Q: What is the target, and what is its binding site like?

A: It is a protein from Methylophaga sp. containing an RNA polymerase sigma-70 region 4 domain, and the sequence may cover just one domain. The site spans helices and loops, mixing hydrophobic and charged side chains.

Q: The target sequence is: MTKIPSFIELKSILSTLTEKEARVIIARFGLKDRKAQTLELVGKSFGVTRERISQIEAKALPKLWTKALHLKAKPEDYLD

The starting binder, a nanobody, is: EVQLVESGGGLVQAGGSLRLSCVASGINYVQLMLAWYRQPPGNERDWVATILLSYPKYADSVKGRFTVSRDNAKNTLYLQMNSLEPEDTATYYCWDFDNRIWGQGTLVTVSS

Predicted complex (target, then binder):
């Protein structure tokens, strides 16, 4: 069984990120374990400041938004 | 298996506030991208807001009045609606981009 049966799969959306960006996003928002972490905790794990984590997240966000918008899952096509 | 259930709708006077909830069940992961839509009586379903992770975007007609948020531990998406107007009357639906499913909707009626 795949754990995410959707048009917008986690792997597909994260594919526009560098490996470091993806790891940061996964840790920050708890995408694998539901345990979101603060900027400070993620920074400690990666050996960087919380401001650096914030910068990485801010650079990743436009890439995620762009990829999500290019996926063609239009809700109106799935009306009851 | 995956289901979305909206709640919190009701009758409210113009100028009032309501908070809608959308609870997801049947999943063991954090959804990436979710949205609120609304369908006024006799009209098409219109986009209200989308949230990607923790970053929202809003339709111009609701910007500044509505706030979307989420609680990932509870798999719950929220819509805080303030300064409601009769034109906000609609059935409100949540949409899960990851699973391509709608909730059943919750009716909001704003009286003048």
């Amino acid at each position: 069984m795949t754990k995410i049966p959707s048009f917008i799969e986690l792997k597909s959306i994260l594919s526009t990120l560098t490996e470091k960006e993806a790891r940061v996003i996964i840790a920050r928002f708890g995408l694998k374990d539901r345990k979101a972490q603060t900027l400070e905790l993620v920074g400690k794990s990666f050996g960087v400041t919380r401001e650096r984590i914030s910068q990485i997240e801010a650079k990743a966000l436009p890439k995620l938004w762009t990829k999500a918008l290019h996926l063609k899952a239009k809700p109106e096509d799935y009306l009851d | 298996e995956v289901q979305l259930v909206e709640s919190g709708g009701g009758l409210v006077q113009a100028g009032g506030s309501l908070r809608l909830s959308c609870v997801a069940s049947g999943i063991n992961y954090v959804q990436l991208m979710l949205a609120w839509y609304r369908q006024p009586p006799g009209n098409e379903r219109d986009w209200v807001a989308t949230i990607l992770l923790s970053y929202p975007k809003y339709a111009d007609s609701v910007k500044g009045r509505f706030t979307v948020s989420r609680d990932n531990a509870k798999n719950t998406l929220y819509l805080q609606m303030n300064s409601l107007e009769p034109e906000d009357t609609a059935t409100y639906y949540c949409w899960d981009f990851d699973n391509r499913i709608w909730g059943q909707g919750t009716l909001v009626t704003v009286s003048s």

How should I read the rounds?

A: All structures and binding changes are computational predictions, not observations. Each round alters the template, the best design so far, and is compared with it. Numbering is sequential along each chain.

Q: What does round 1 give, with phenylalanine in place of Ser54 and tryptophan in place of Tyr55, in the binder's CDR2 loop?

A: Computed binding stays about level. Phe54 rests against target Phe29, which serine only grazes, and Trp55 adds Phe29 while keeping the tyrosine's contact with target Leu61. The extra packing brings no net gain, so the template stays.

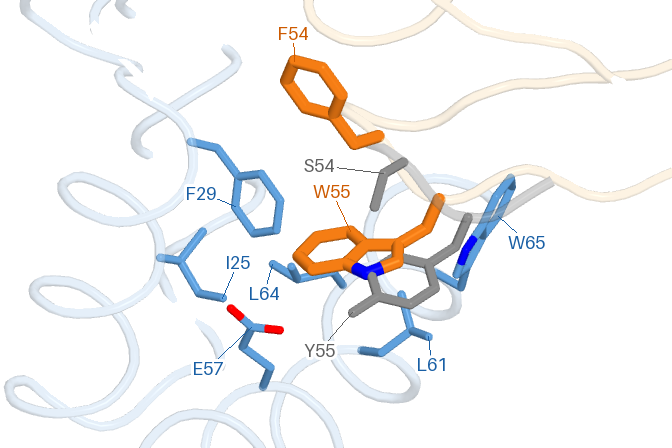
Phenylalanine in place of Ser54 and tryptophan in place of Tyr55 near target Phe29 and Leu61, with old side chains gray, new ones orange and target residues blue. The close-ups each come from a single predicted structure, whose polar contacts are dashed; the text counts only contacts that most of the models share.

Q: What about phenylalanine in place of Tyr29 in CDR1, with leucine in place of Phe97 in CDR3?

A: The pair ranks about the same and is not kept. Position 29 trades target Ile4 and a backbone hydrogen bond to Arg34 for packing against Lys32. Position 97 leaves target Ile8 and only brushes Ile13 and Ala68.

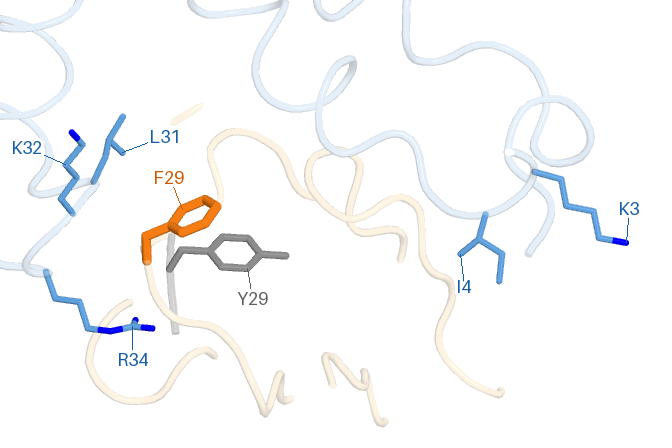
Phenylalanine in place of Tyr29, with target Ile4, Lys32 and Arg34.

Q: And isoleucine in place of Lys57, in CDR2?

A: The predicted effect is negative. Lys57 lies against target Trp65, whereas the variant cannot be placed reliably. A long, positively charged side chain may suit that aromatic ring better than a branched hydrocarbon.

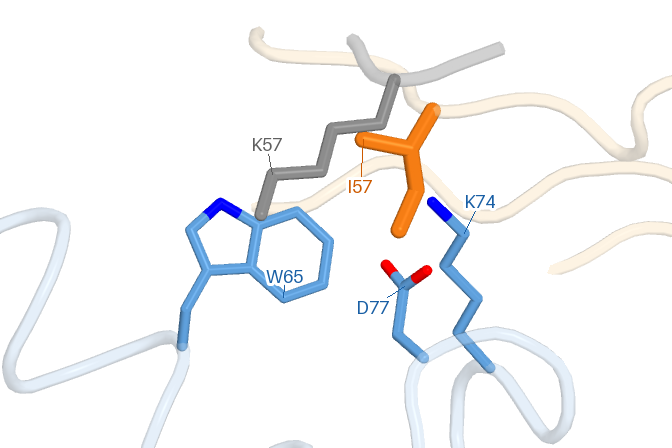
Isoleucine in place of Lys57, with target Trp65, Lys74 and Asp77.

Q: How does tyrosine in place of Leu32, in CDR1, fare?

A: The modelled interaction is essentially unchanged, so leucine stays. Both residues touch target Leu10 and Ile13, and tyrosine exchanges target Leu31 for Pro5. The ring seems tolerated without offering an advantage.

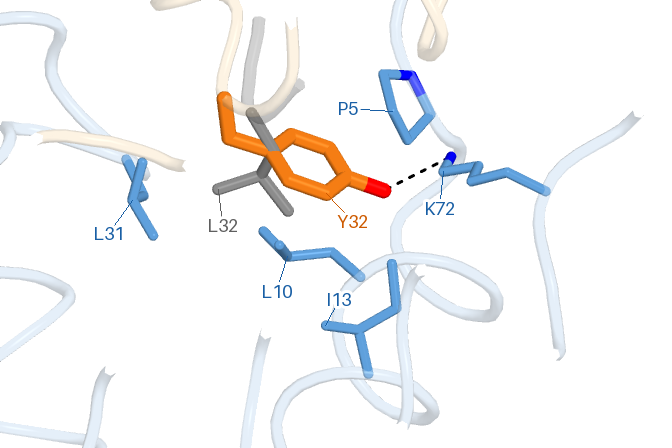
Tyrosine in place of Leu32, with target Pro5, Leu10, Ile13 and Leu31.

Q: Round 5 puts aspartate in place of Lys57. What happens?

A: Computed binding goes down. Where lysine packs against target Trp65, this variant has no dependable pose to inspect. Aspartate is short and negative, so it plausibly lacks both the reach and the charge that suit a tryptophan ring.

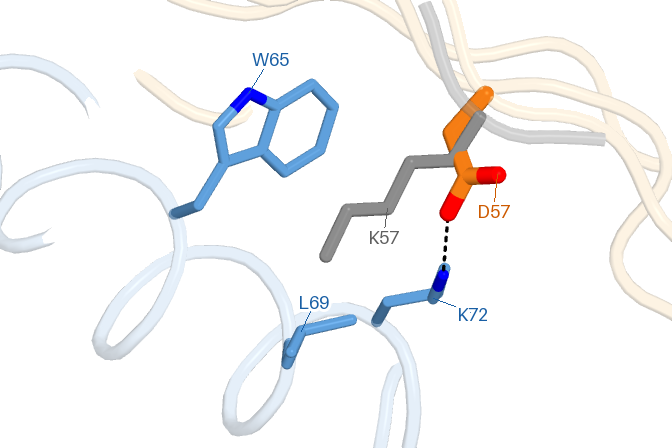
Aspartate in place of Lys57, with target Trp65, Leu69 and Lys72.

Q: What about methionine in place of Arg100, in CDR3?

A: The predicted effect is neutral, and the template is retained. Arginine lies against target Phe7 and Tyr78, methionine against Ala73 and Tyr78. The charge appears dispensable in this pose.

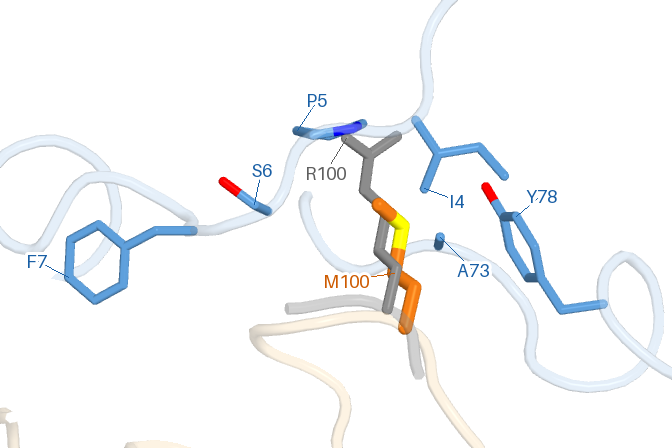
Methionine in place of Arg100, with target Phe7, Ala73 and Tyr78.

Q: And serine in place of Arg100?

A: It also ranks about level and is set aside. Serine gives up arginine's packing and finds no lasting partner. A hydrogen bond to the backbone of target Pro75 passes from binder Trp102 to Tyr37, and binder Tyr55 gains target Phe29, perhaps compensating.

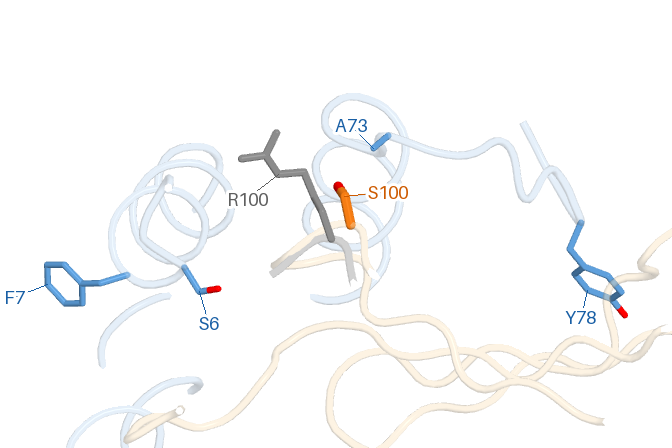
Serine in place of Arg100, with target Phe7, Ala73 and Tyr78.

Q: What comes of isoleucine in place of Leu32?

A: Computed binding goes up, and this becomes the template. Leucine packs against target Leu10, Ile13 and Leu31, while isoleucine only skims those and Ser6. It is similarly hydrophobic but branches nearer the backbone; the contacts do not explain the gain.

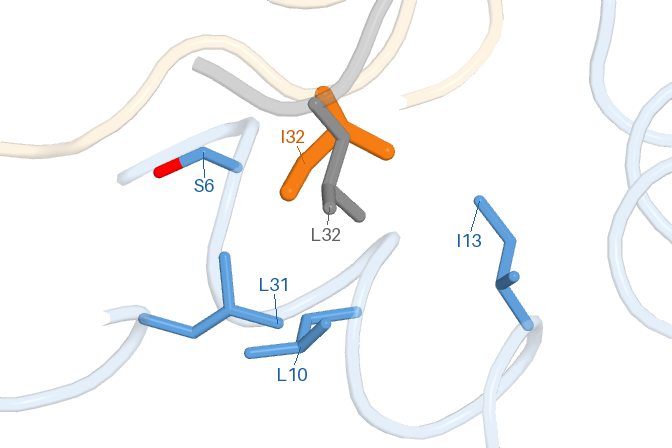
Isoleucine in place of Leu32, with target Ser6, Leu10, Ile13 and Leu31.

Q: Round 9 has threonine in place of both Asn28 in CDR1 and Asn99 in CDR3. How does it do?

A: Computed binding hardly moves, so neither is kept. Position 28 goes from a glancing contact with target Arg34 to a backbone hydrogen bond, while position 99 grazes target Lys3 instead of Pro5. Binder Asp98 gains a hydrogen bond to target Ser6, but binder Phe97 loses target Lys72.

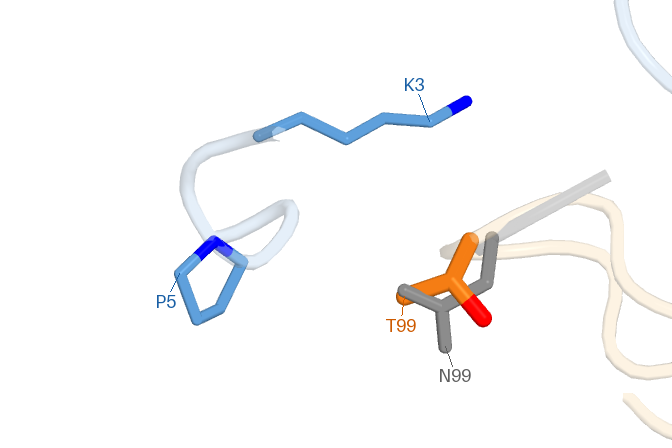
Threonine in place of Asn99, with target Lys3 and Pro5.

Q: What about valine in place of Leu52, in CDR2?

A: The modelled interaction gets stronger, and Val52 joins Ile32 in the template. Valine keeps leucine's contacts with target Leu64 and Trp65, but the pose shifts. Binder Val30 gains a backbone-to-backbone hydrogen bond with target Leu31, and Ile32 settles against target Ile13 and Leu14, while contacts from binder Tyr37, Arg45 and Leu53 to target Pro75, Leu79 and Leu61 disappear. The shorter side chain may let CDR1 seat more closely.

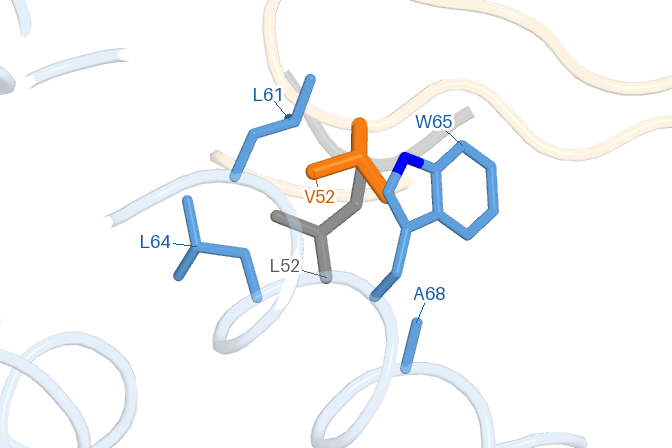
Valine in place of Leu52, with target Leu64 and Trp65.

Q: And leucine in place of Tyr55?

A: That ranks worse. In this template, Tyr55 hydrogen-bonds to target Glu57 and packs against Leu61. Leucine touches target Leu61 and Pro62 but has no hydroxyl for that bond. The binder also shifts, losing Val30's backbone bond to target Leu31 and Ile32's contact with target Leu14, which may add to the cost.

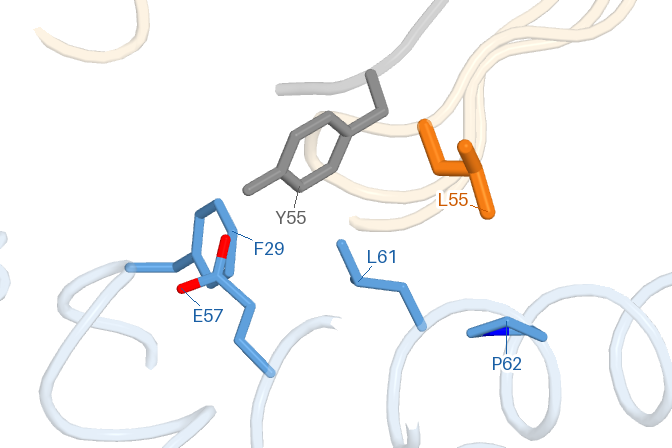
Leucine in place of Tyr55, with target Glu57, Leu61 and Pro62.

Q: What happens with proline in place of Tyr29 and leucine in place of Lys57?

A: The variant is expected to be a far weaker binder. In the template, Tyr29 meets target Phe7 and Lys57 meets target Trp65; the variant's placement is uncertain. Proline could distort CDR1, and leucine removes a charge beside the tryptophan, but their effects cannot be separated.

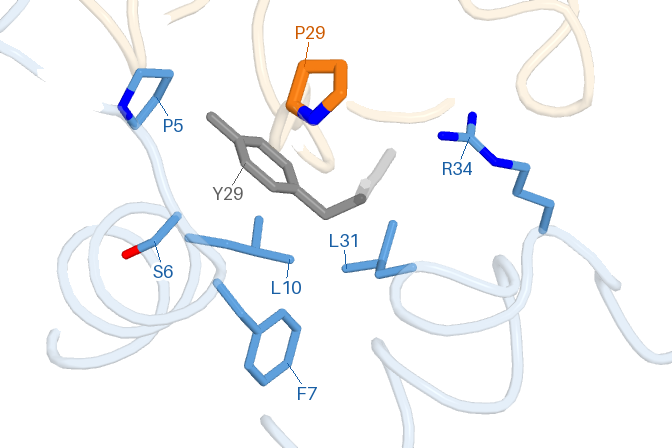
Proline in place of Tyr29, laid onto the earlier design's pose, with target Phe7, Leu31 and Arg34.

Q: How about threonine in place of Ile32?

A: Computed binding goes down sharply. Threonine keeps target Ile13 and Leu31 but loses Leu14. A smaller side chain carrying a hydroxyl probably fits this hydrophobic patch poorly, so isoleucine stays.

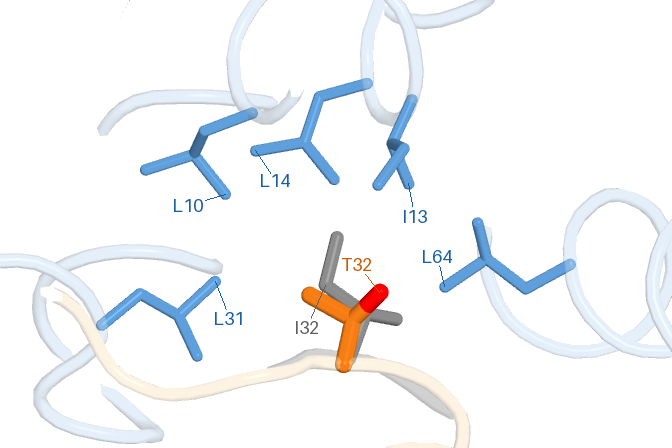
Threonine in place of Ile32, with target Ile13, Leu14 and Leu31.

Q: Round 14 puts valine in place of Arg100. What is the result?

A: The predicted effect is negative. In the current pose, Arg100 forms a salt bridge with target Asp77 and a hydrogen bond to the backbone of target Leu71, despite the like charge of target Lys74 nearby. Valine only packs against target Tyr78. Arginine lacks those bonds in the starting pose, which may explain why methionine and serine are tolerated there.

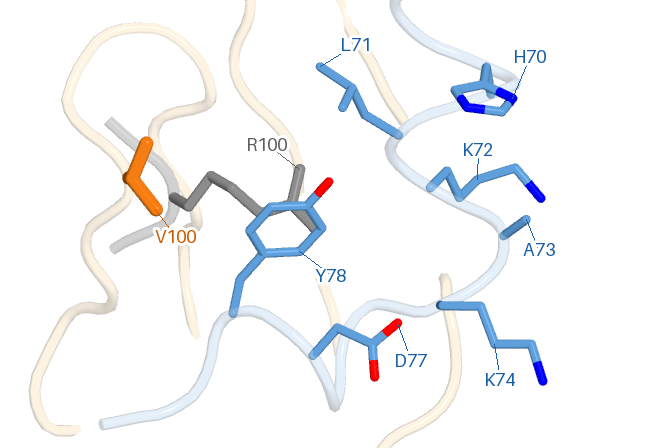
Valine in place of Arg100, with target Leu71, Lys74, Asp77 and Tyr78.

Q: What about arginine in place of Lys57, with glutamate in place of Asp98 in CDR3?

A: The pair ranks better, and both enter the template. Arg57 preserves the contact with target Trp65 and the positive charge. Glu98 keeps aspartate's packing against target Ile13 and adds a hydrogen bond to its backbone, plausibly through longer reach. Neither substitution can be credited alone.

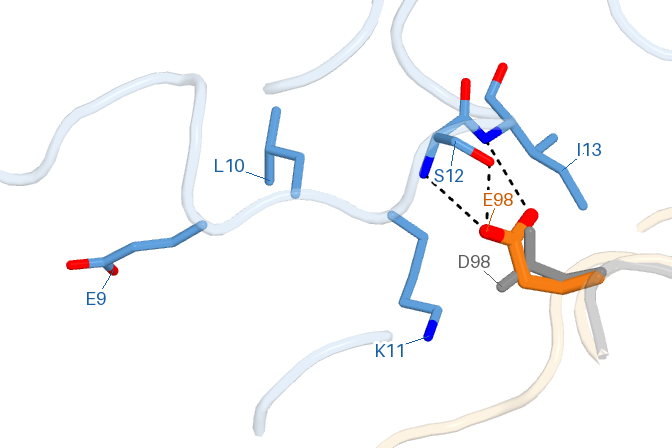
Glutamate in place of Asp98, with target Ser12 and Ile13.

Q: And leucine in place of Tyr55 on this template?

A: The modelled interaction gets far weaker. Leucine keeps target Leu61 and gains packing and a backbone hydrogen bond with Trp65, but the bond to target Glu57 is gone. The pose moves, taking binder Ile32 and Met33 off target Leu64. Both leucine rounds suggest that Tyr55 helps hold the binder's orientation.

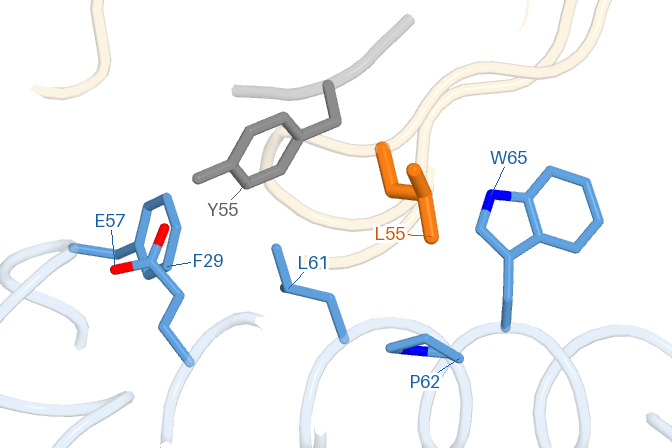
Leucine in place of Tyr55, with target Glu57, Leu61 and Trp65.

Q: Which design is best overall?

A: The one from round 15, carrying Ile32, Val52, Arg57 and Glu98. It is expected to be a far stronger binder than the start, with moderate confidence in its predicted interface.

Its sequence is: EVQLVESGGGLVQAGGSLRLSCVASGINYVQIMLAWYRQPPGNERDWVATIVLSYPRYADSVKGRFTVSRDNAKNTLYLQMNSLEPEDTATYYCWDFENRIWGQGTLVTVSS

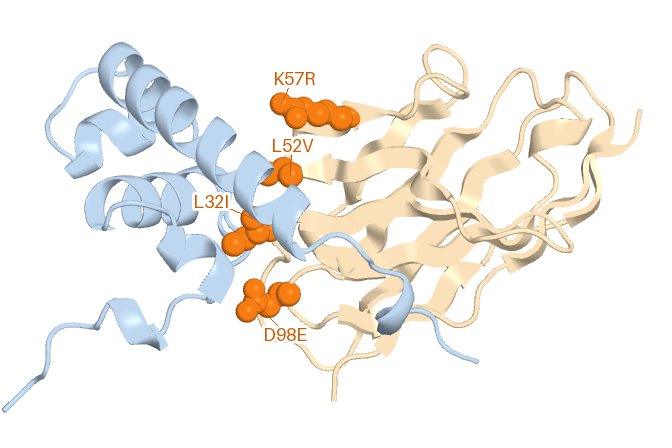
The final complex, with the target pale blue, the binder pale orange and side chains that differ from the start as orange spheres.

Q: What does this target want from a binder?

A: The predictions favor a hydrophobic center where shape seems to matter more than bulk. Binder Ile32 fits target Ile13, Leu14, Leu31 and Leu64, and compact Val52 meets target Leu64 and Trp65, with binder Met33 and Leu53 packing alongside.

Around that center, they favor a long, positive side chain at binder position 57 against target Trp65, and an aromatic at 55, where tyrosine reaches target Glu57. In the final pose, binder Arg100 pairs with target Asp77, while Val30 and Glu98 hydrogen-bond to the target's backbone. Binder Tyr37, Trp95, Phe97 and Trp102 cover the target's stretch from Ala68 to Tyr78, though none is tested alone.

The predictions disfavor threonine at 32, leucine at 55, isoleucine or aspartate at 57, and valine at 100 once the salt bridge forms, as well as Pro29 combined with Leu57. Larger rings at 32, or at 54 and 55 together, bring no computed gain on the starting design.